# A minibinder against an FHA domain-containing protein

The target was an FHA domain-containing protein from unclassified Acidobacteriota.

Target sequence: MSPDPAAPAATLVAVTVEAKRALGGASAARITRFPFKVGRESRLSAAAEARARESRLGLLPELNDLYLLEPQWSDLMRISREHFTIEYDGRQFWLVDRHSACGTIVGSQQVGGNRRGGRVLLRPGDTIAVGPPYSEYVFRFEVAAAR

Starting binder: DDDDRRRNRLVLVLDPDGTIRIVNGDGEQVARYRIDPRILRRGEHDEQYEVENPVPEHRVRLAMPPNGLEIEVDVRPRNDGDEADVRLRIRRLN

Predicted starting complex, target first:
């Protein structure tokens, strides 16, 4: 699916090694559309496979545009299955919390957590730490320069 | 009923590797949470998490921790039943 021609090209760049691991080893993820849904991959493989099959058949929408991985050795997960969206309103970008458990830090501003929701302005170059304060899942929001 | 009271009595056990086990009065493990051991070394922690797997509602606190810590786990199942919200609180005892 092509991005909206009016929308800028944007990328989430992994800053920490933990963020890179969350991307399955990739250094960055392209933002392919707005709104752009981000959340954790489920560890319940049979249920995840069933949802993926139903989505491919057009029965259910995809839960996320980008799925982040957390380590298998931890049972306490900081990234929610429905964590946030990145939105573009034609002028500004926003990070919108999807009632996440732990929330997100954009620059120095906390948004969401404890299922409360909320949104915050997102500027090119901002860091996004997914999870509670001092979360190791740190990304940078980058926007391509106009051509 | 004494059997129901015993099964409903829950105790938090902290293993040396940082695994938190919730055990009932019959000695049965009803939940297990493997955590990042750096959280225990810090000794101050208050965060909400998600867990996967069916987990009944419970709130359990370790009264006499081996490392001079108080640990509390408060678990609330989510509507779909395959996840729960978990709040983990850790503080040092004086």
């Amino acid at each position: 699916m092509s991005p909206d021609p009016a929308a800028p090209a944007a990328t989430l760049v992994a800053v920490t090694v933990e963020a890179k691991r969350a991307l399955g080893g990739a250094s960055a993820a392209r933002i392919t559309r707005f709104p752009f849904k981000v959340g954790r991959e489920s560890r319940l493989s049979a249920a995840a496979e069933a949802r993926a099959r139903e989505s491919r058949l057009g029965l259910l929408p995809e839960l996320n545009d980008l799925y982040l991985l957390e380590p298998q050795w931890s049972d306490l997960m900081r990234i929610s299955r429905e964590h946030f969206t990145i939105e573009y309103d034609g002028r500004q970008f926003w990070l919108v919390d999807r009632h996440s458990a732990c929330g997100t830090i954009v620059g120095s501003q906390q948004v969401g957590g404890n299922r409360r929701g909320g949104r915050v302005l997102l500027r090119p170059g901002d860091t996004i730490a997914v999870g509670p304060p001092y979360s190791e899942y740190v990304f940078r929001f980058e926007v391509a320069a106009a051509r | 009923d004494d059997d129901d009271r015993r099964r409903n009595r829950l105790v938090l056990v902290l293993d040396p590797d940082g695994t938190i086990r919730i055990v009932n009065g019959d000695g049965e493990q009803v939940a297990r949470y493997r955590i990042d051991p750096r959280i225990l070394r810090r000794g101050e922690h208050d965060e909400q998490y998600e867990v996967e797997n069916p987990v009944p509602e419970h709130r359990v606190r370790l009264a006499m921790p081996p490392n001079g810590l108080e640990i509390e786990v408060d678990v609330r199942p989510r509507n779909d039943g395959d996840e729960a919200d978990v709040r983990l609180r850790i503080r040092r005892l004086n």

The 94-residue binder lay mainly against target loops. Its fourth strand paired with the target backbone at M77, while binder Y33, I35, Y49, V51 and V86 gathered around target L76. Binder E50, E52, E83 and D85 faced a basic patch formed by target R40, R81 and R115.

All structures and binding outcomes here were computed, and none was measured. Each variant was compared with the template, the best design up to that point.

## 1. D36Y/D82F

D36Y/D82F was predicted to bind much more weakly. Binder loop residue D36 had sat near the like-charged target E136, and D82, on the seventh strand, against target L44. With aromatic rings at both sites, the model found no reliable placement, leaving the cause open.

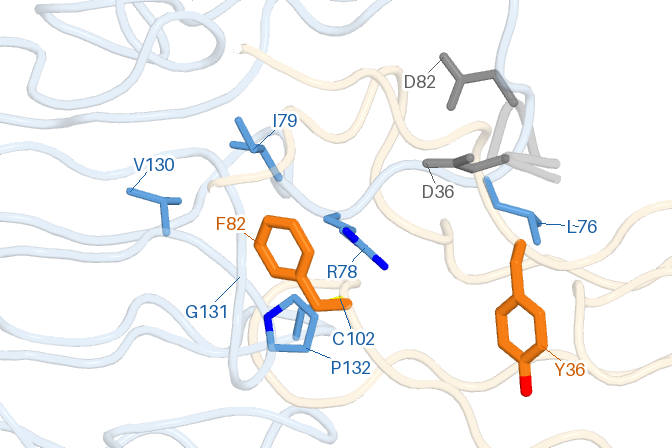
D36Y/D82F overlaid on the template pose near target L76, R78 and P132, with old side chains gray, new ones orange and target residues blue. In every panel, a dashed line is a polar contact in that particular model; the text counts only contacts that most of the models share.

## 2. R34M/E50R

R34M/E50R was predicted to weaken binding greatly. Binder R34, on the third strand, had formed a salt bridge with target D75. E50 had bridged target R40 and R115 and hydrogen-bonded to S80. No dependable pose emerged, but an arginine among arginines would probably be repelled, and methionine cannot form a salt bridge.

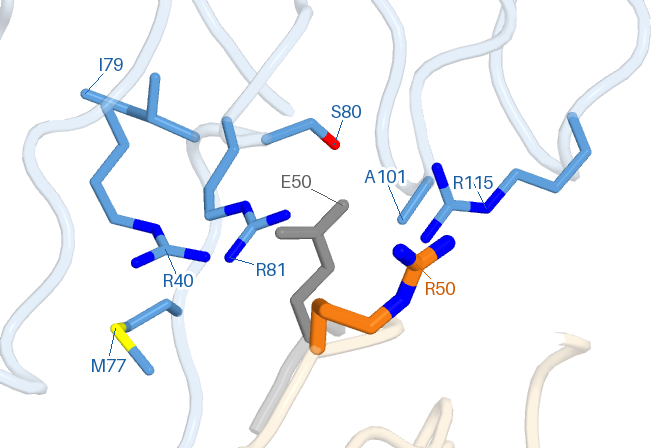
E50R overlaid on the template pose near target R40, S80 and R115.

## 3. D36E/R78A

D36E/R78A was predicted to bind far worse. The swaps removed like-charge pairings of binder D36 with target E136 and binder R78 with target R115, yet neither new residue made a lasting contact. The binder shifted, and its R34 lost the salt bridge to target D75. Losing R78's packing against target R115 may also have outweighed any relief from repulsion.

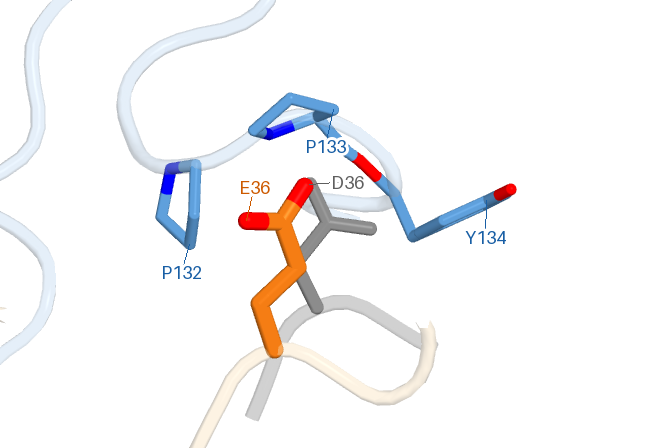
D36E near target P132, P133 and Y134, with the old binder overlaid on the new pose.

## 4. E50Y/D85Y

E50Y/D85Y was predicted to bind much more weakly. Both binder acids had paired with target R115, and E50 also with R40. The variant could not be placed reliably, plausibly because bulky, neutral tyrosines left those charges without partners.

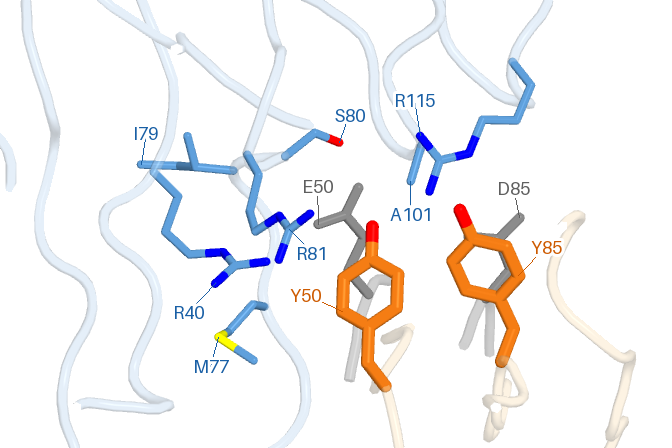
E50Y/D85Y overlaid on the template pose near target R40, R81 and R115.

## 5. Y33F/Y49A

Y33F/Y49A was predicted to weaken binding sharply. Binder F33 still rested on target L76. Y49 had covered target L76, M77 and R78, whereas alanine reached only L76, making lost packing the likelier cause. Contacts with target D75 also moved from binder R34 to R32.

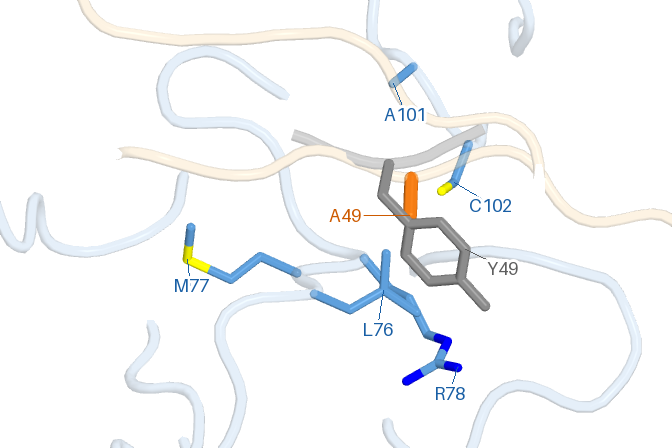
Y49A beside target L76, M77 and R78.

## 6. H45R/E50R

H45R/E50R was predicted to bind far worse. Binder H45, on the fourth strand, had only grazed target R78, while E50 had held R40 and R115. No trustworthy pose resulted, again suggesting that this basic surface resists a positive charge at binder position 50.

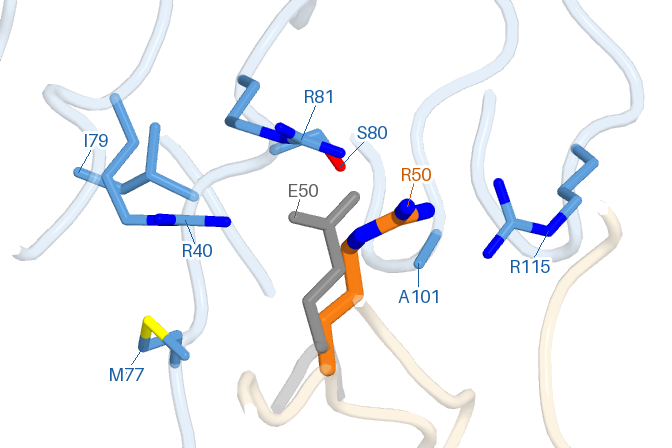
E50R among target R40, R81 and R115.

## 7. Q48V/E52D

Q48V/E52D was predicted to bind more tightly and became the template. Binder position 48 remained in light contact with the target. In the following loop, D52 gave up the glutamate's hydrogen bond to target S42 but kept the R40 salt bridge and added one to R81. Binder D82 moved from target L44 to A48 and R51. The shorter acid may fit better between the arginines, although the swaps were not tested separately.

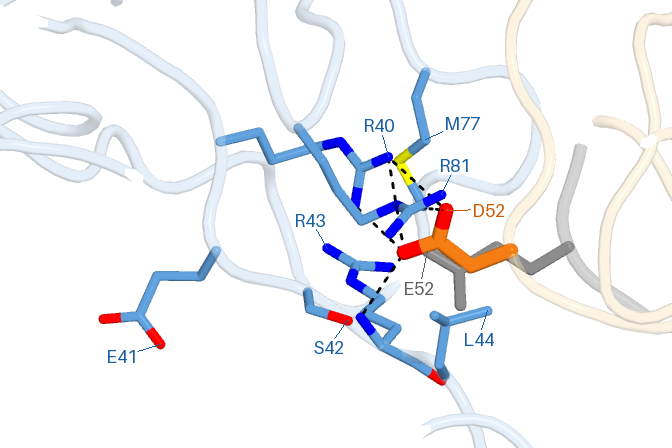
E52D beside target R40, S42 and R81.

## 8. V48A/E50L

V48A/E50L was predicted to bind far more weakly than the new template. Binder V48 had only brushed target A101, C102 and N114, so the stronger suspect was E50L, since leucine can make neither salt bridges nor side-chain hydrogen bonds. The pose was too uncertain to confirm this.

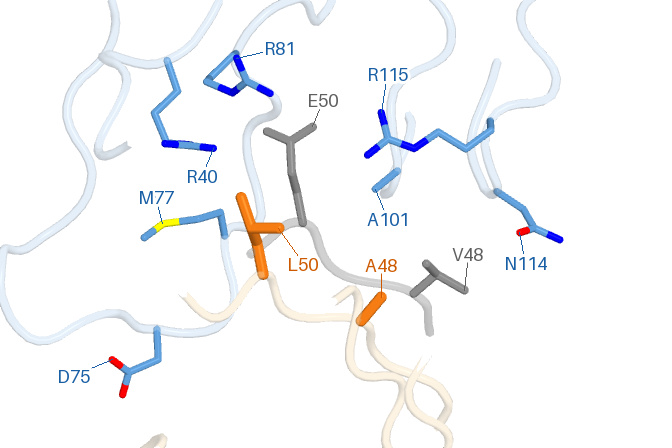
V48A/E50L overlaid on the template pose near target R40, A101 and R115.

## 9. Y33R/R42F

Y33R/R42F was predicted to bind worse. Binder F42, in the second helix, gained packing on target Y134, but R33 abandoned the tyrosine's contact with target L76 and merely skimmed D75. Binder R32 also lost its salt bridge to target D75. The new aromatic contact apparently did not repay these losses.

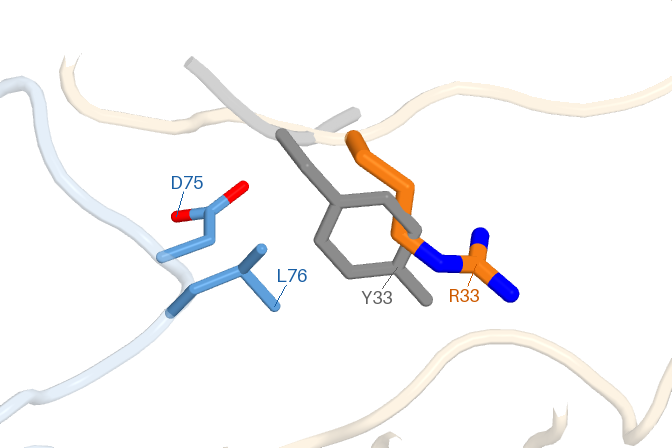
Y33R beside target D75 and L76.

## 10. R32K/D82R

R32K/D82R was predicted to leave binding about the same, and the template was kept. Binder K32 lost the salt bridge to target D75, and R82 lost the contacts with target A48 and R51. Either these interactions were dispensable, or new contacts from binder R34 and V51 to target S74 and D75 compensated.

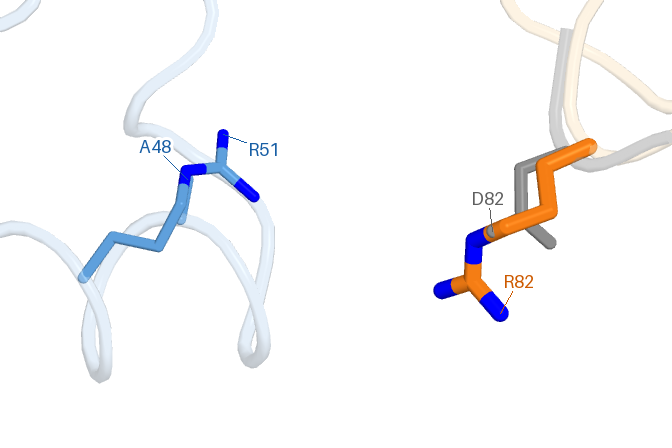
D82R near target A48 and R51.

## 11. R34V/D85Y

R34V/D85Y was predicted to weaken binding greatly. Binder R34 had lain against target W73, and D85 had paired with target R115. Valine has less reach and tyrosine lacks the charge, but without a credible pose neither loss could be singled out.

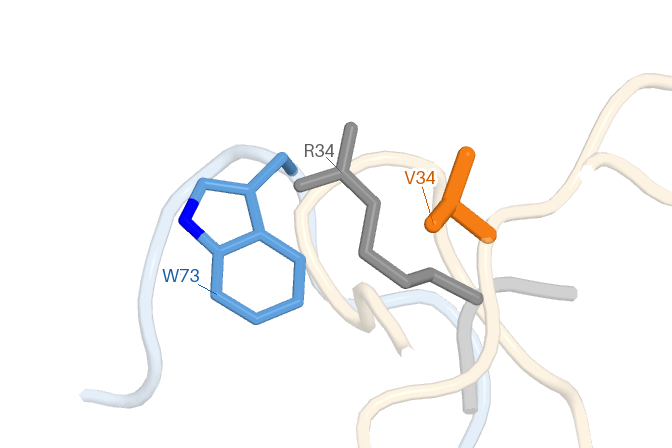
R34V overlaid on the template pose near target W73.

## 12. I35L/E50D

I35L/E50D, though chemically conservative, was predicted to bind much worse. Binder loop position 35 stayed marginally in touch with target L76. D50 kept the salt bridges and added one to target R81, but lost the hydrogen bond to S80. Glutamate's length may matter, though the contacts hardly explain so large a drop.

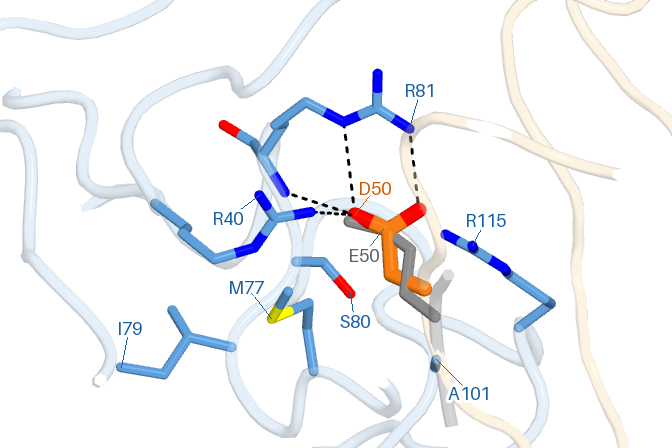
E50D among target R40, S80, R81 and R115.

## 13. Y49Q/E83Y

Y49Q/E83Y was predicted to bind far more weakly. Binder Y49 had packed against target L76, R78 and C102, while the polar glutamine made only glancing contacts. Y83 leaned on target R81 without the former salt bridge. The binder shifted and lost contacts with target W73 and E136, suggesting that the damage spread beyond the swapped sites.

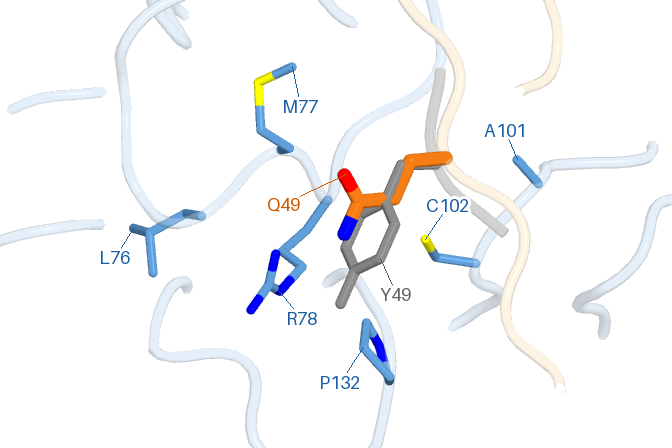
Y49Q near target L76, R78 and C102.

## 14. Y49M/V51L

Y49M/V51L was predicted to strengthen binding and was carried forward. Binder M49 kept the packing on target L76 and R78 and exchanged C102 for M77. L51 settled against target D75 and L76, which valine had scarcely reached. Binder R32 traded its salt bridge for hydrogen bonds to target W73 and D75. Together, the flexible methionine and longer leucine probably fitted this loop more closely.

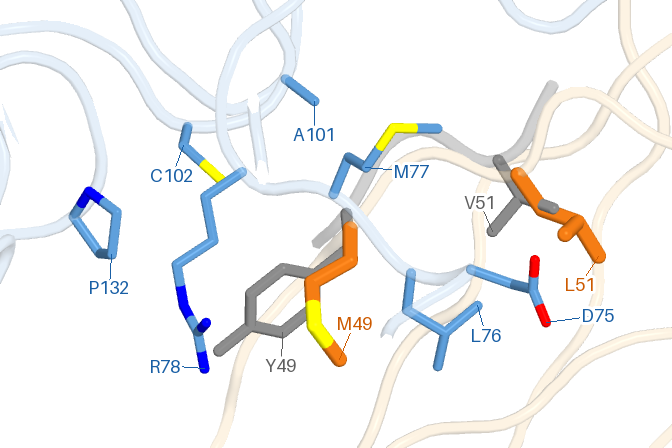
Y49M/V51L against target D75, L76, M77 and R78.

## 15. E47Q/M49V

E47Q/M49V was predicted to bind far worse. Binder E47, on the fourth strand, had formed a salt bridge with target R78 and a hydrogen bond with Y134; glutamine only rested on P132. V49 retained target L76 but lost M77 and R78. Both swaps thus let go of target R78, a plausible source of the decline.

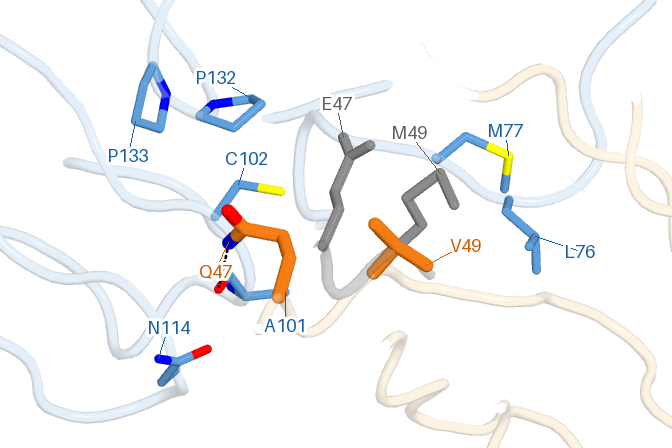
E47Q/M49V near target L76, M77 and P132.

## 16. N53R/P66V

N53R/P66V was predicted to bind better and replaced the template. Binder loop residue N53 had no persistent partner, whereas arginine formed a salt bridge with target D75. Position 66, on the fifth strand, made no steady contact either way. The new charge pair is the simplest explanation, though an indirect effect of P66V remains possible.

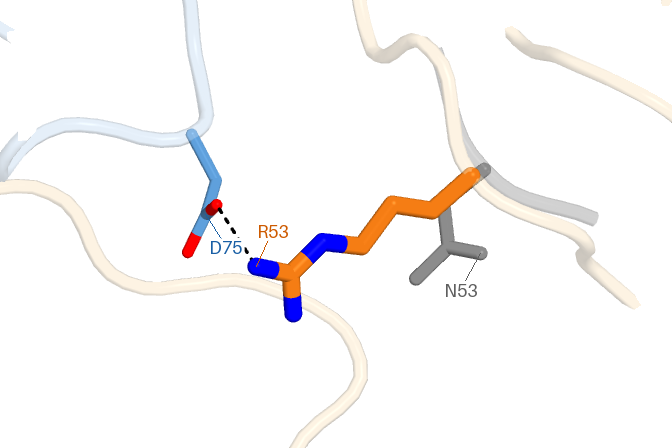
N53R beside target D75.

## What the target favors

The best design combined Q48V/Y49M/V51L/E52D/N53R/P66V. It was predicted to bind far better than the start, with a confidently modelled interface.

Final binder: DDDDRRRNRLVLVLDPDGTIRIVNGDGEQVARYRIDPRILRRGEHDEVMELDRPVPEHRVRLAMPVNGLEIEVDVRPRNDGDEADVRLRIRRLN

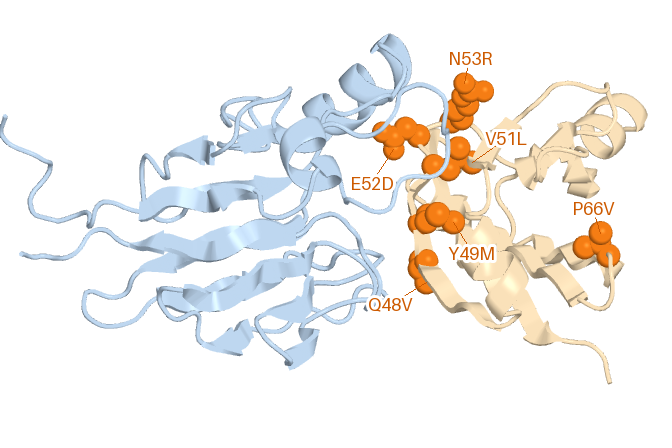
The final complex, target pale blue and binder pale orange, with side chains that differ from the start as orange spheres.

The predictions favor an interface carried by binder positions 47 to 53, with E50 pairing its backbone to target M77. They favor acids toward the target's arginines: E47 for R78, glutamate at 50 for R40 and R115, aspartate at 52 for R40 and R81, and E83 and D85 in support. Around target L76, they favor an aromatic ring at binder 33, a long hydrophobic side chain at 49 and leucine at 51. Arginine suits binder 53, opposite target D75.

They argue against replacing binder E50, even with aspartate, against short or polar residues at 49, and against giving up R34 or the acids facing the basic patch, although position 82 appeared tolerant of arginine. Because every variant carried paired swaps, these preferences for individual positions remain inferences.